# A minibinder against tRNA pseudouridine(55) synthase

The target was tRNA pseudouridine(55) synthase from Tetraselmis sp. GSL018, an enzyme of the kind that converts a uridine in tRNA to pseudouridine.

Target sequence: MKEGESEKEKTYGALVWTSRALSEEDVDLISNTKDLAIQQATPVRVLHRRAALTRERSIIEMRCHPIPGRPNYAFLVLRTSAGTYIKEFVHGDFGRTLPNLGSLLGCSAEILQLDVLDIHLDFL

Starting binder, 86 residues: MKESAKKLFKAILLFFYFIDEKRFKKETKDFKGITLDDGVEKMKNGDFPENSLFFTLLAIYKYLKENGLLTEEDIKEIQKEVKKEI

Computed backbone of the complex, before any changes:
Amino acid sequence: MKEGESEKEKTYGALVWTSRALSEEDVDLISNTKDLAIQQATPVRVLHRRAALTRERSIIEMRCHPIPGRPNYAFLVLRTSAGTYIKEFVHGDFGRTLPNLGSLLGCSAEILQLDVLDIHLDFL
Amino acid sequence: MKESAKKLFKAILLFFYFIDEKRFKKETKDFKGITLDDGVEKMKNGDFPENSLFFTLLAIYKYLKENGLLTEEDIKEIQKEVKKEI
Repeated sequence: MKEGESEKEKTYGALVWTSRALSEEDVDLISNTKDLAIQQATPVRVLHRRAALTRERSIIEMRCHPIPGRPNYAFLVLRTSAGTYIKEFVHGDFGRTLPNLGSLLGCSAEILQLDVLDIHLDFL
Repeated sequence: MKESAKKLFKAILLFFYFIDEKRFKKETKDFKGITLDDGVEKMKNGDFPENSLFFTLLAIYKYLKENGLLTEEDIKEIQKEVKKEI
């Protein structure tokens, strides 16, 4: 089996919304998260074409940057193990991804925009 | 508020340093009919541009400058910090 030989960590940027205003304590909680193991069922949105499995993934690190003047919004930077579904980590996929951003914060969260860096992070 | 804006700008700048040159050119070309000033205006009205994350981050940066949340000195200082970290 060649799992992991071609897998690479990826860095993502996301604009996210939270149902509760983010406090400094919330930002610190998210930004101090390291090597968070998550259990991620195949997202509902892709079940029509993917096997229904649950896999462990890792949120290796995150940084949360609230948007000044808009405390329910943040620019979130995530570094994750390969194959991590970022959208579902944010909104929780009906509890099918746990922990998720909302469970960590004690509120609901939504993803507005997502993009991926296509660069290796070995130099960070 | 000012420290928050500086941290956000640093994160935006770091994010852009990891986008390769070919992608950067592609993203800026895809701004058809929408200017960063349009994006800033949406933000003044409590919204965000519906374009790409790349465009939105540039609009956020411009918004922070225009509202006095980032000074030219802040920008230079943070550019130096990022350059040392890369």

The target's site centred on a face of strands bearing Gly13, Leu15, His65, Phe75, Gln113 and Asp115. It was flanked by one loop running from Ile67 to Arg70 and another from Leu117 to Ile119. No experiments informed this work; every structure and binding effect was computed. Each trial altered the running best, initially the starting binder, and was compared with it.

## The His65 edge and the Phe75 patch

The first trial changed lysine 7 to glutamate and serine 52 to glycine, which appeared to help predicted binding. Before and after, position 7 in the first helix only grazed the target's His65, and loop position 52 its Gln113. Binder Phe48 and Asn51 lost contacts elsewhere, so the contacts did not explain the gain. Both substitutions were carried forward, their contributions unresolved.

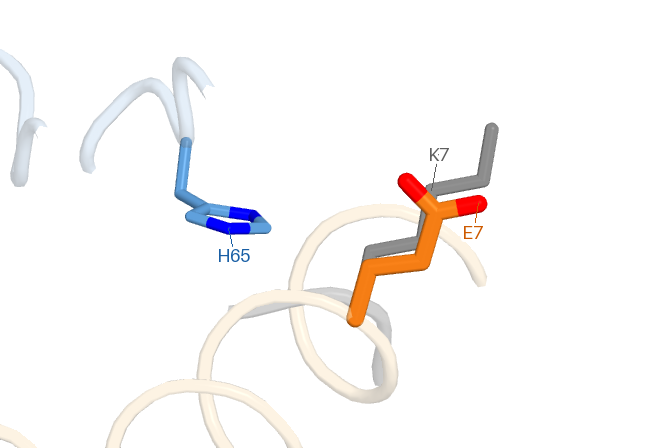
Lysine 7 to glutamate beside His65, with the old side chain gray, the new one orange and target residues blue. These views use one predicted model apiece and draw its polar contacts as dashes; some don't hold up in repeat predictions, and the text doesn't count them.

When lysine 65 to methionine was introduced, predicted binding held steady. Neither side chain made lasting contact with the target from this position in the fourth helix, which probably explained the indifference to charge. The running best was unchanged.

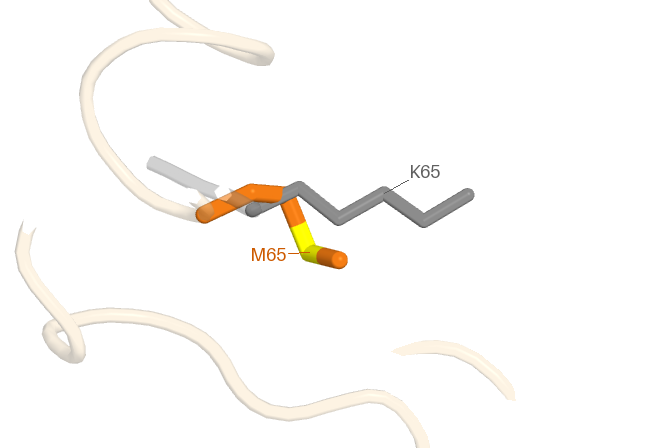
Lysine 65 to methionine, with no target residue near enough to be drawn.

Modelling suggested that changing leucine 57 to glycine cost affinity. From the fourth helix, leucine had rested against the target's Phe75, which glycine could not reach. The substitution probably left a hydrophobic gap and may have loosened the helix. It was discarded.

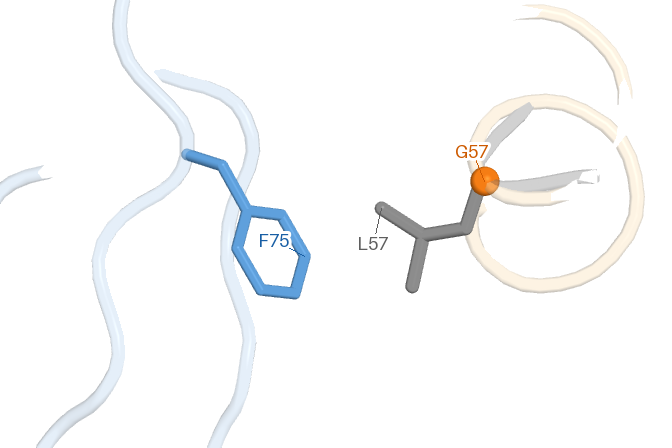
Leucine 57 to glycine near the target's Phe75.

Changing leucine 8 to tyrosine seemed neutral for predicted binding. In the first helix, leucine had touched the target's His65, Ile67 and Phe75; tyrosine kept Ile67 and exchanged the others for Pro68. One nonpolar contact surface apparently compensated for another, and leucine was retained.

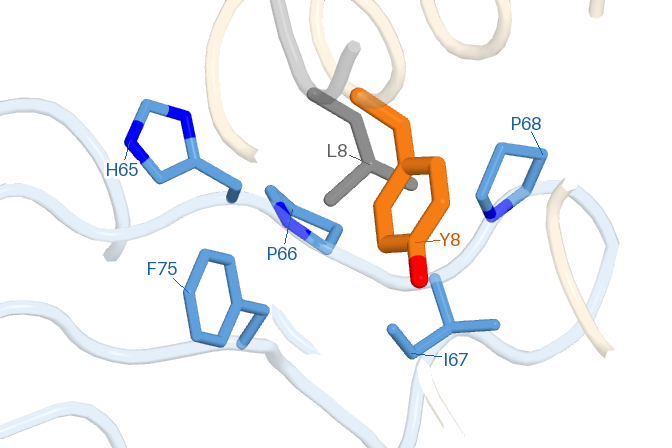
Leucine 8 to tyrosine among the target's His65, Ile67, Pro68 and Phe75.

With proline 49 to arginine and leucine 57 to methionine, predicted binding declined sharply. The backbone of Pro49 had hydrogen-bonded to the target's Gln113, and Leu57 had met its Phe75, but the variant could not be placed reliably. A more flexible loop or poorer packing could have been responsible. Neither substitution was kept.

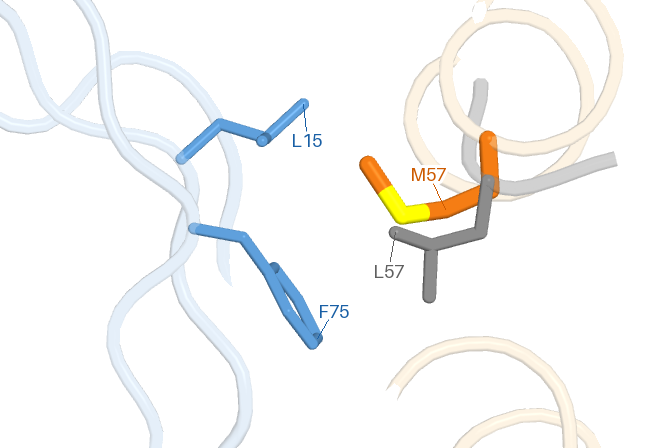
Leucine 57 to methionine beside the target's Leu15 and Phe75.

Upon changing alanine 11 to arginine, the binder lost much of its modelled affinity. This first-helix position still lay against the target's His65 and Phe75, and arginine added a hydrogen bond to His65. However, it also brought positive charge close to the target's Arg63. Repulsion, perhaps with crowding, seemed to outweigh the new bond, and alanine stayed.

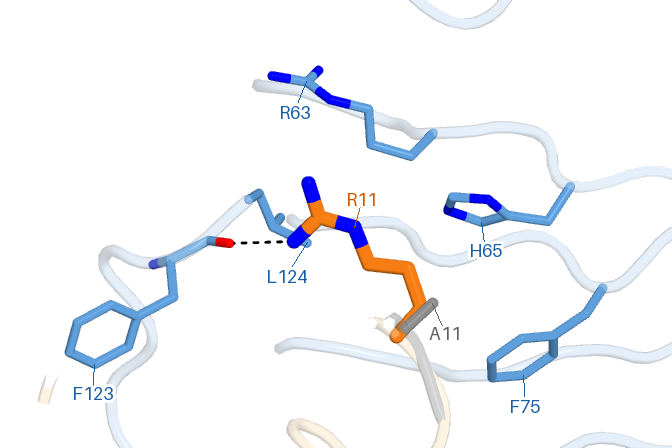
Alanine 11 to arginine near the target's Arg63, His65 and Phe75.

## Around the Gln113 strand

Pairing isoleucine 12 to leucine with leucine 53 to glutamate appeared to damage predicted binding severely. Binder Ile12 had touched the target's Phe75, while Leu53, in the fourth helix, had covered its Gly13, Ala14, Phe75, Gln113 and Asp115. No dependable arrangement emerged, and the pair was dropped. Burying a carboxylate near Asp115 was a plausible cause, though untested alone.

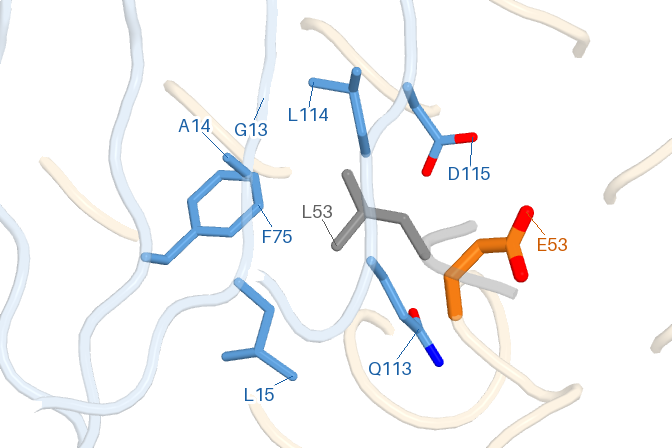
Leucine 53 to glutamate amid the target's Gly13, Phe75, Gln113 and Asp115.

When aspartate 47 to asparagine and phenylalanine 48 to tyrosine were introduced, predicted binding declined. The backbone of Asp47 had bonded to the target's Arg70, and Phe48 had nestled among its Leu15, Ile67 and Tyr73. Both loop positions lost steady contact, and binder Arg23 lost its salt bridge to the target's Asp115. Either the lost charge or the added hydroxyl might have unsettled the loop; both were rejected.

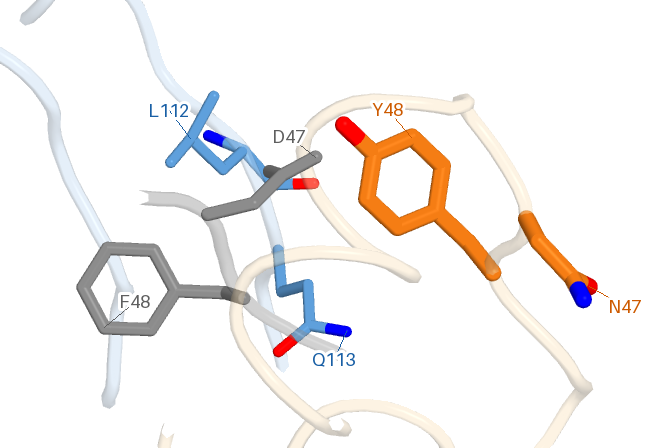
Phenylalanine 48 to tyrosine and aspartate 47 to asparagine near the target's Leu112 and Gln113, with the old binder overlaid on the new pose.

Modelling indicated weaker affinity upon changing leucine 53 to isoleucine. Isoleucine covered the same target residues but lacked leucine's backbone hydrogen bond to Gln113. Branching nearer the backbone may have disturbed the fit, suggesting that shape mattered alongside hydrophobicity. Leucine remained.

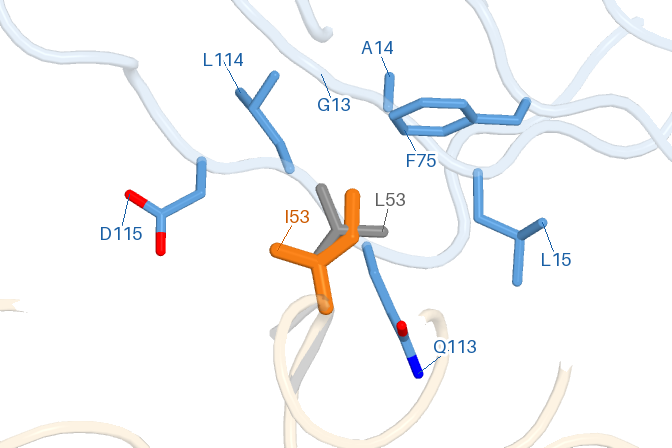
Leucine 53 to isoleucine against the target's Gly13, Ala14, Phe75, Gln113 and Asp115.

Combining glutamate 50 to tyrosine with leucine 53 to arginine looked highly detrimental to predicted binding. Loop residue Glu50 had merely brushed the target's Gln113, whereas Leu53 had been closely packed. The variant found no convincing placement and was set aside. Arginine probably suited the snug site poorly, although tyrosine could have contributed.

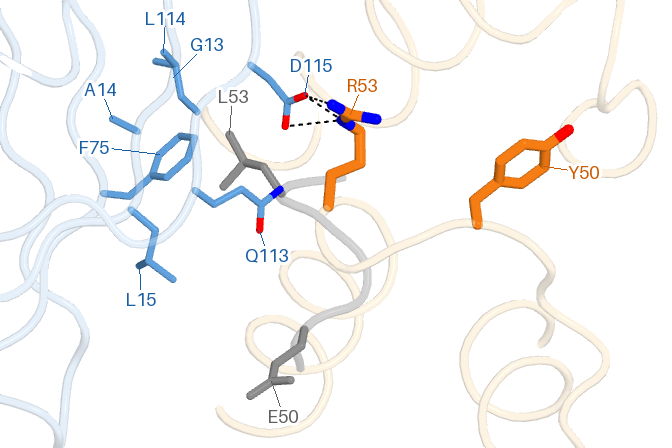
Leucine 53 to arginine and glutamate 50 to tyrosine near the target's Phe75, Gln113 and Asp115.

After glutamate 7 to tyrosine and threonine 56 to tyrosine, predicted binding fell steeply. Binder Glu7 had been peripheral, but Thr56, in the fourth helix, had both packed against and hydrogen-bonded to the target's Gln113. The new complex could not be modelled with confidence, and neither substitution was retained. A bulky ring at 56 was the likelier culprit, though this was not isolated.

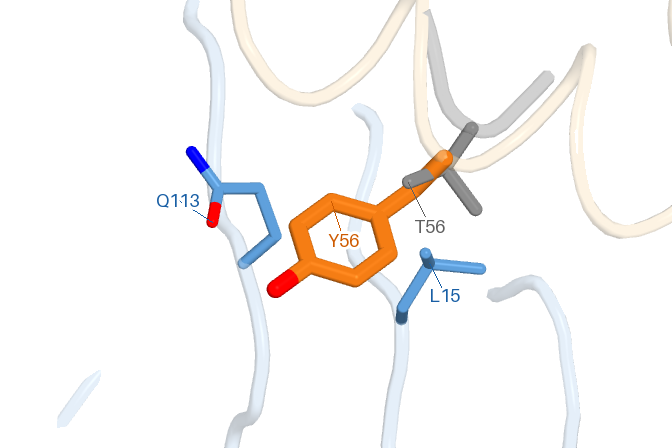
Threonine 56 to tyrosine beside the target's Leu15 and Gln113.

## The flanking loops and the rim

The model suggested that the binder gained affinity upon changing leucine 64 to isoleucine. Both side chains met the target's Pro68 from the fourth helix. Elsewhere, binder Phe15 left the target's Gly13 and Phe75 and reached its Ile119, while Ala11 also left Phe75. A subtle reseating may have helped, though the contacts gave no clear explanation. This variant became the running best.

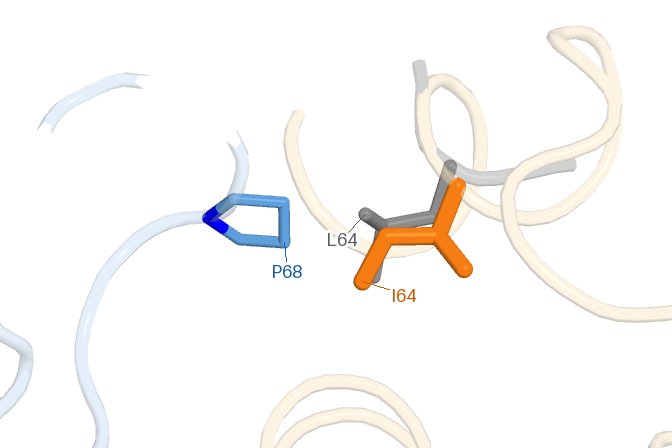
Leucine 64 to isoleucine against the target's Pro68.

Changing leucine 14 to isoleucine seemed to hurt predicted binding. Leucine's marginal contact with the target's Ile119 disappeared, as did packing by binder Phe15, Phe54 and Thr56. The effect was probably indirect, through the positioning of the first helix, and the substitution was not adopted.

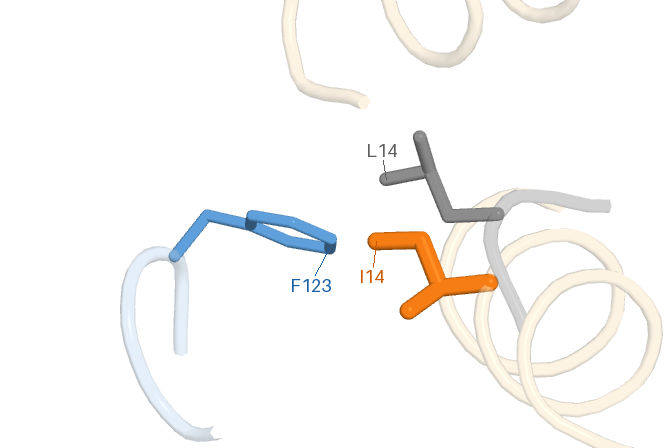
Leucine 14 to isoleucine near the target's Phe123.

When methionine 43 to alanine was introduced in the third helix, predicted binding dropped markedly. The backbone of methionine had bonded to the target's Arg70; alanine instead touched its Gln113 as the binder shifted. Binder Asp37 gained a salt bridge to Arg70, but Arg23 lost its bonds to the target's Asp115 and Val116. Since alanine has the same backbone, methionine's side chain presumably supported the binder's shape. It was retained.

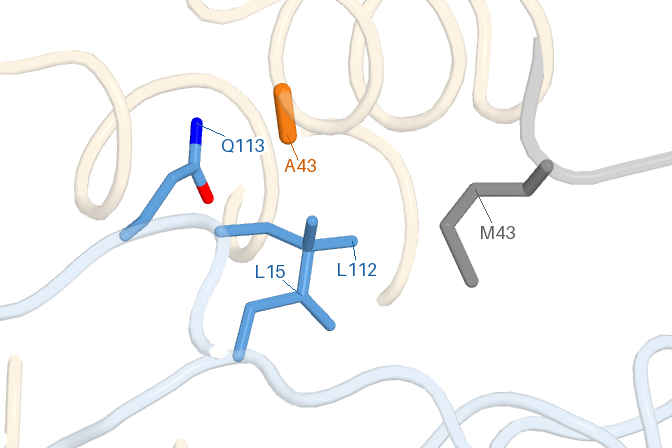
Methionine 43 to alanine near the target's Leu15, Leu112 and Gln113, with the old binder superimposed on the new pose.

Modelled affinity fell upon changing phenylalanine 15 to histidine in the first helix. Histidine preserved contact with the target's Leu117 and Ile119 and added a hydrogen bond to its Asp118 backbone, but binder Phe54, Thr56 and Ile64 lost contacts. The polar ring was probably a poorer partner for these aliphatic residues, and phenylalanine stayed.

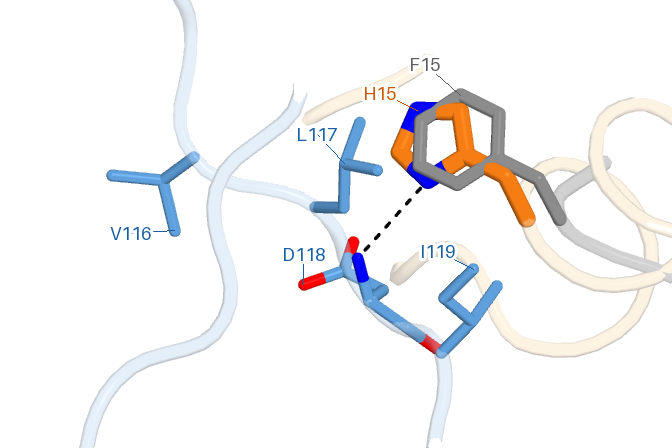
Phenylalanine 15 to histidine beside the target's Leu117, Asp118 and Ile119.

Changing glutamate 50 to lysine appeared to leave predicted binding about the same. Only a glancing contact with the target's Gln113 was lost, consistent with an exposed position tolerant of either charge. The running best stood.

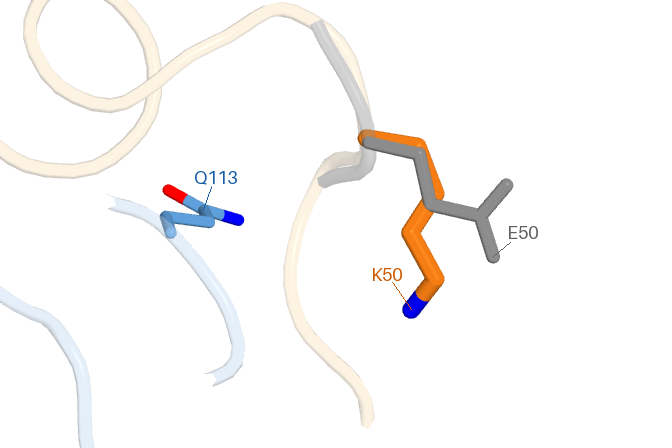
Glutamate 50 to lysine near the target's Gln113.

With glutamate 7 to lysine and phenylalanine 54 to leucine, predicted binding weakened. Position 7 still skimmed the target's His65. In the fourth helix, Phe54 had leaned on its Asp115, which leucine scarcely reached, and binder Phe15, Thr56 and Ile64 also lost packing. Either the smaller side chain or the restored positive charge could have been responsible, and both were discarded.

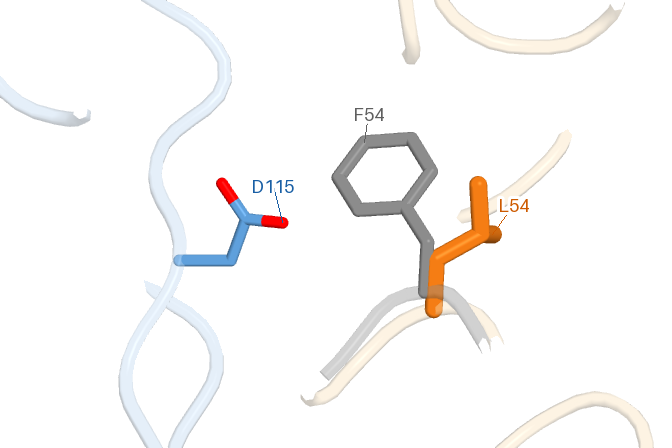
Phenylalanine 54 to leucine beside the target's Asp115.

Modelling pointed to stronger affinity upon changing leucine 69 to phenylalanine. Leucine at this loop position had touched the target's Pro68, and phenylalanine extended the contact to Gly69. Aromatic rings pack well against proline and exposed backbone, which may have outweighed contacts lost by binder Ala11 and Leu53. The substitution was kept.

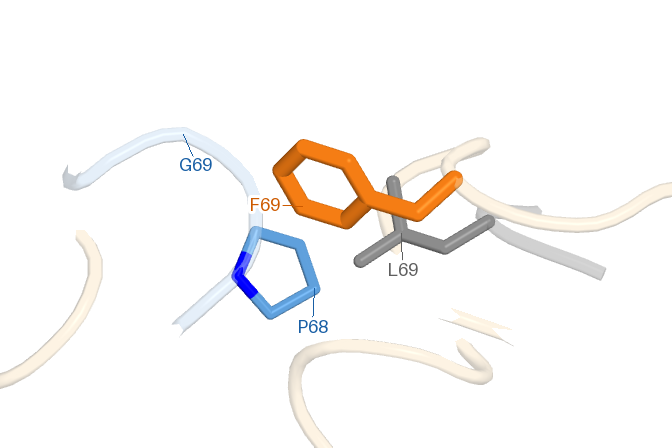
Leucine 69 to phenylalanine against the target's Pro68 and Gly69.

## The interface as a whole

The best design carried lysine 7 to glutamate, serine 52 to glycine, leucine 64 to isoleucine and leucine 69 to phenylalanine. It was predicted to bind far better than the starting binder, with a confidently modelled interface.

Final sequence: MKESAKELFKAILLFFYFIDEKRFKKETKDFKGITLDDGVEKMKNGDFPENGLFFTLLAIYKYIKENGFLTEEDIKEIQKEVKKEI

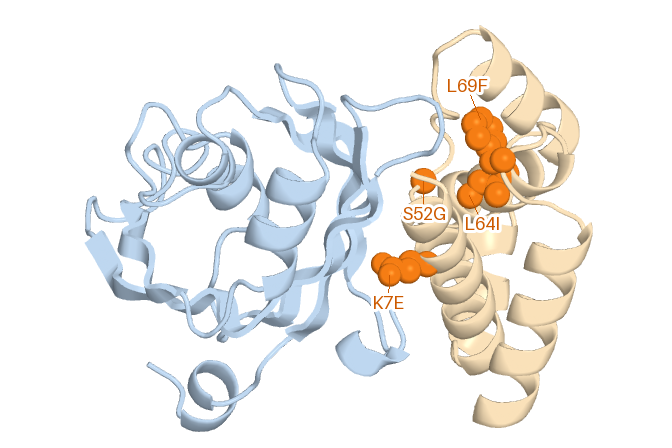
The final complex, with the target pale blue, the binder pale orange and side chains differing from the start as orange spheres.

The predictions favoured a closely fitted, largely nonpolar binder surface. Over the target's strands, this meant leucine at binder positions 53 and 57, with leucine or tyrosine at 8. The target's Pro68 loop preferred isoleucine at 64 and phenylalanine at 69, while its Leu117 and Ile119 favoured phenylalanine at 15. Binder Met43 and Leu14 seemed to support the fit indirectly.

Binder Arg23 paired with the target's Asp115 and Asp118, Thr56 bonded to its Gln113, and Phe48 sat among its Leu15, Ile67 and Tyr73. These positions, like Pro49 and Phe54, were never altered alone, so the case for preserving them was weaker. Binder positions 50 and 65 tolerated changes in charge.

The predictions argued against arginine at 11, glycine at 57, alanine at 43, histidine at 15, isoleucine at 14 or 53 and, less directly, charge at 53 or bulk at 56. An extra hydrogen bond did not appear to compensate for a side chain ill suited to its surroundings.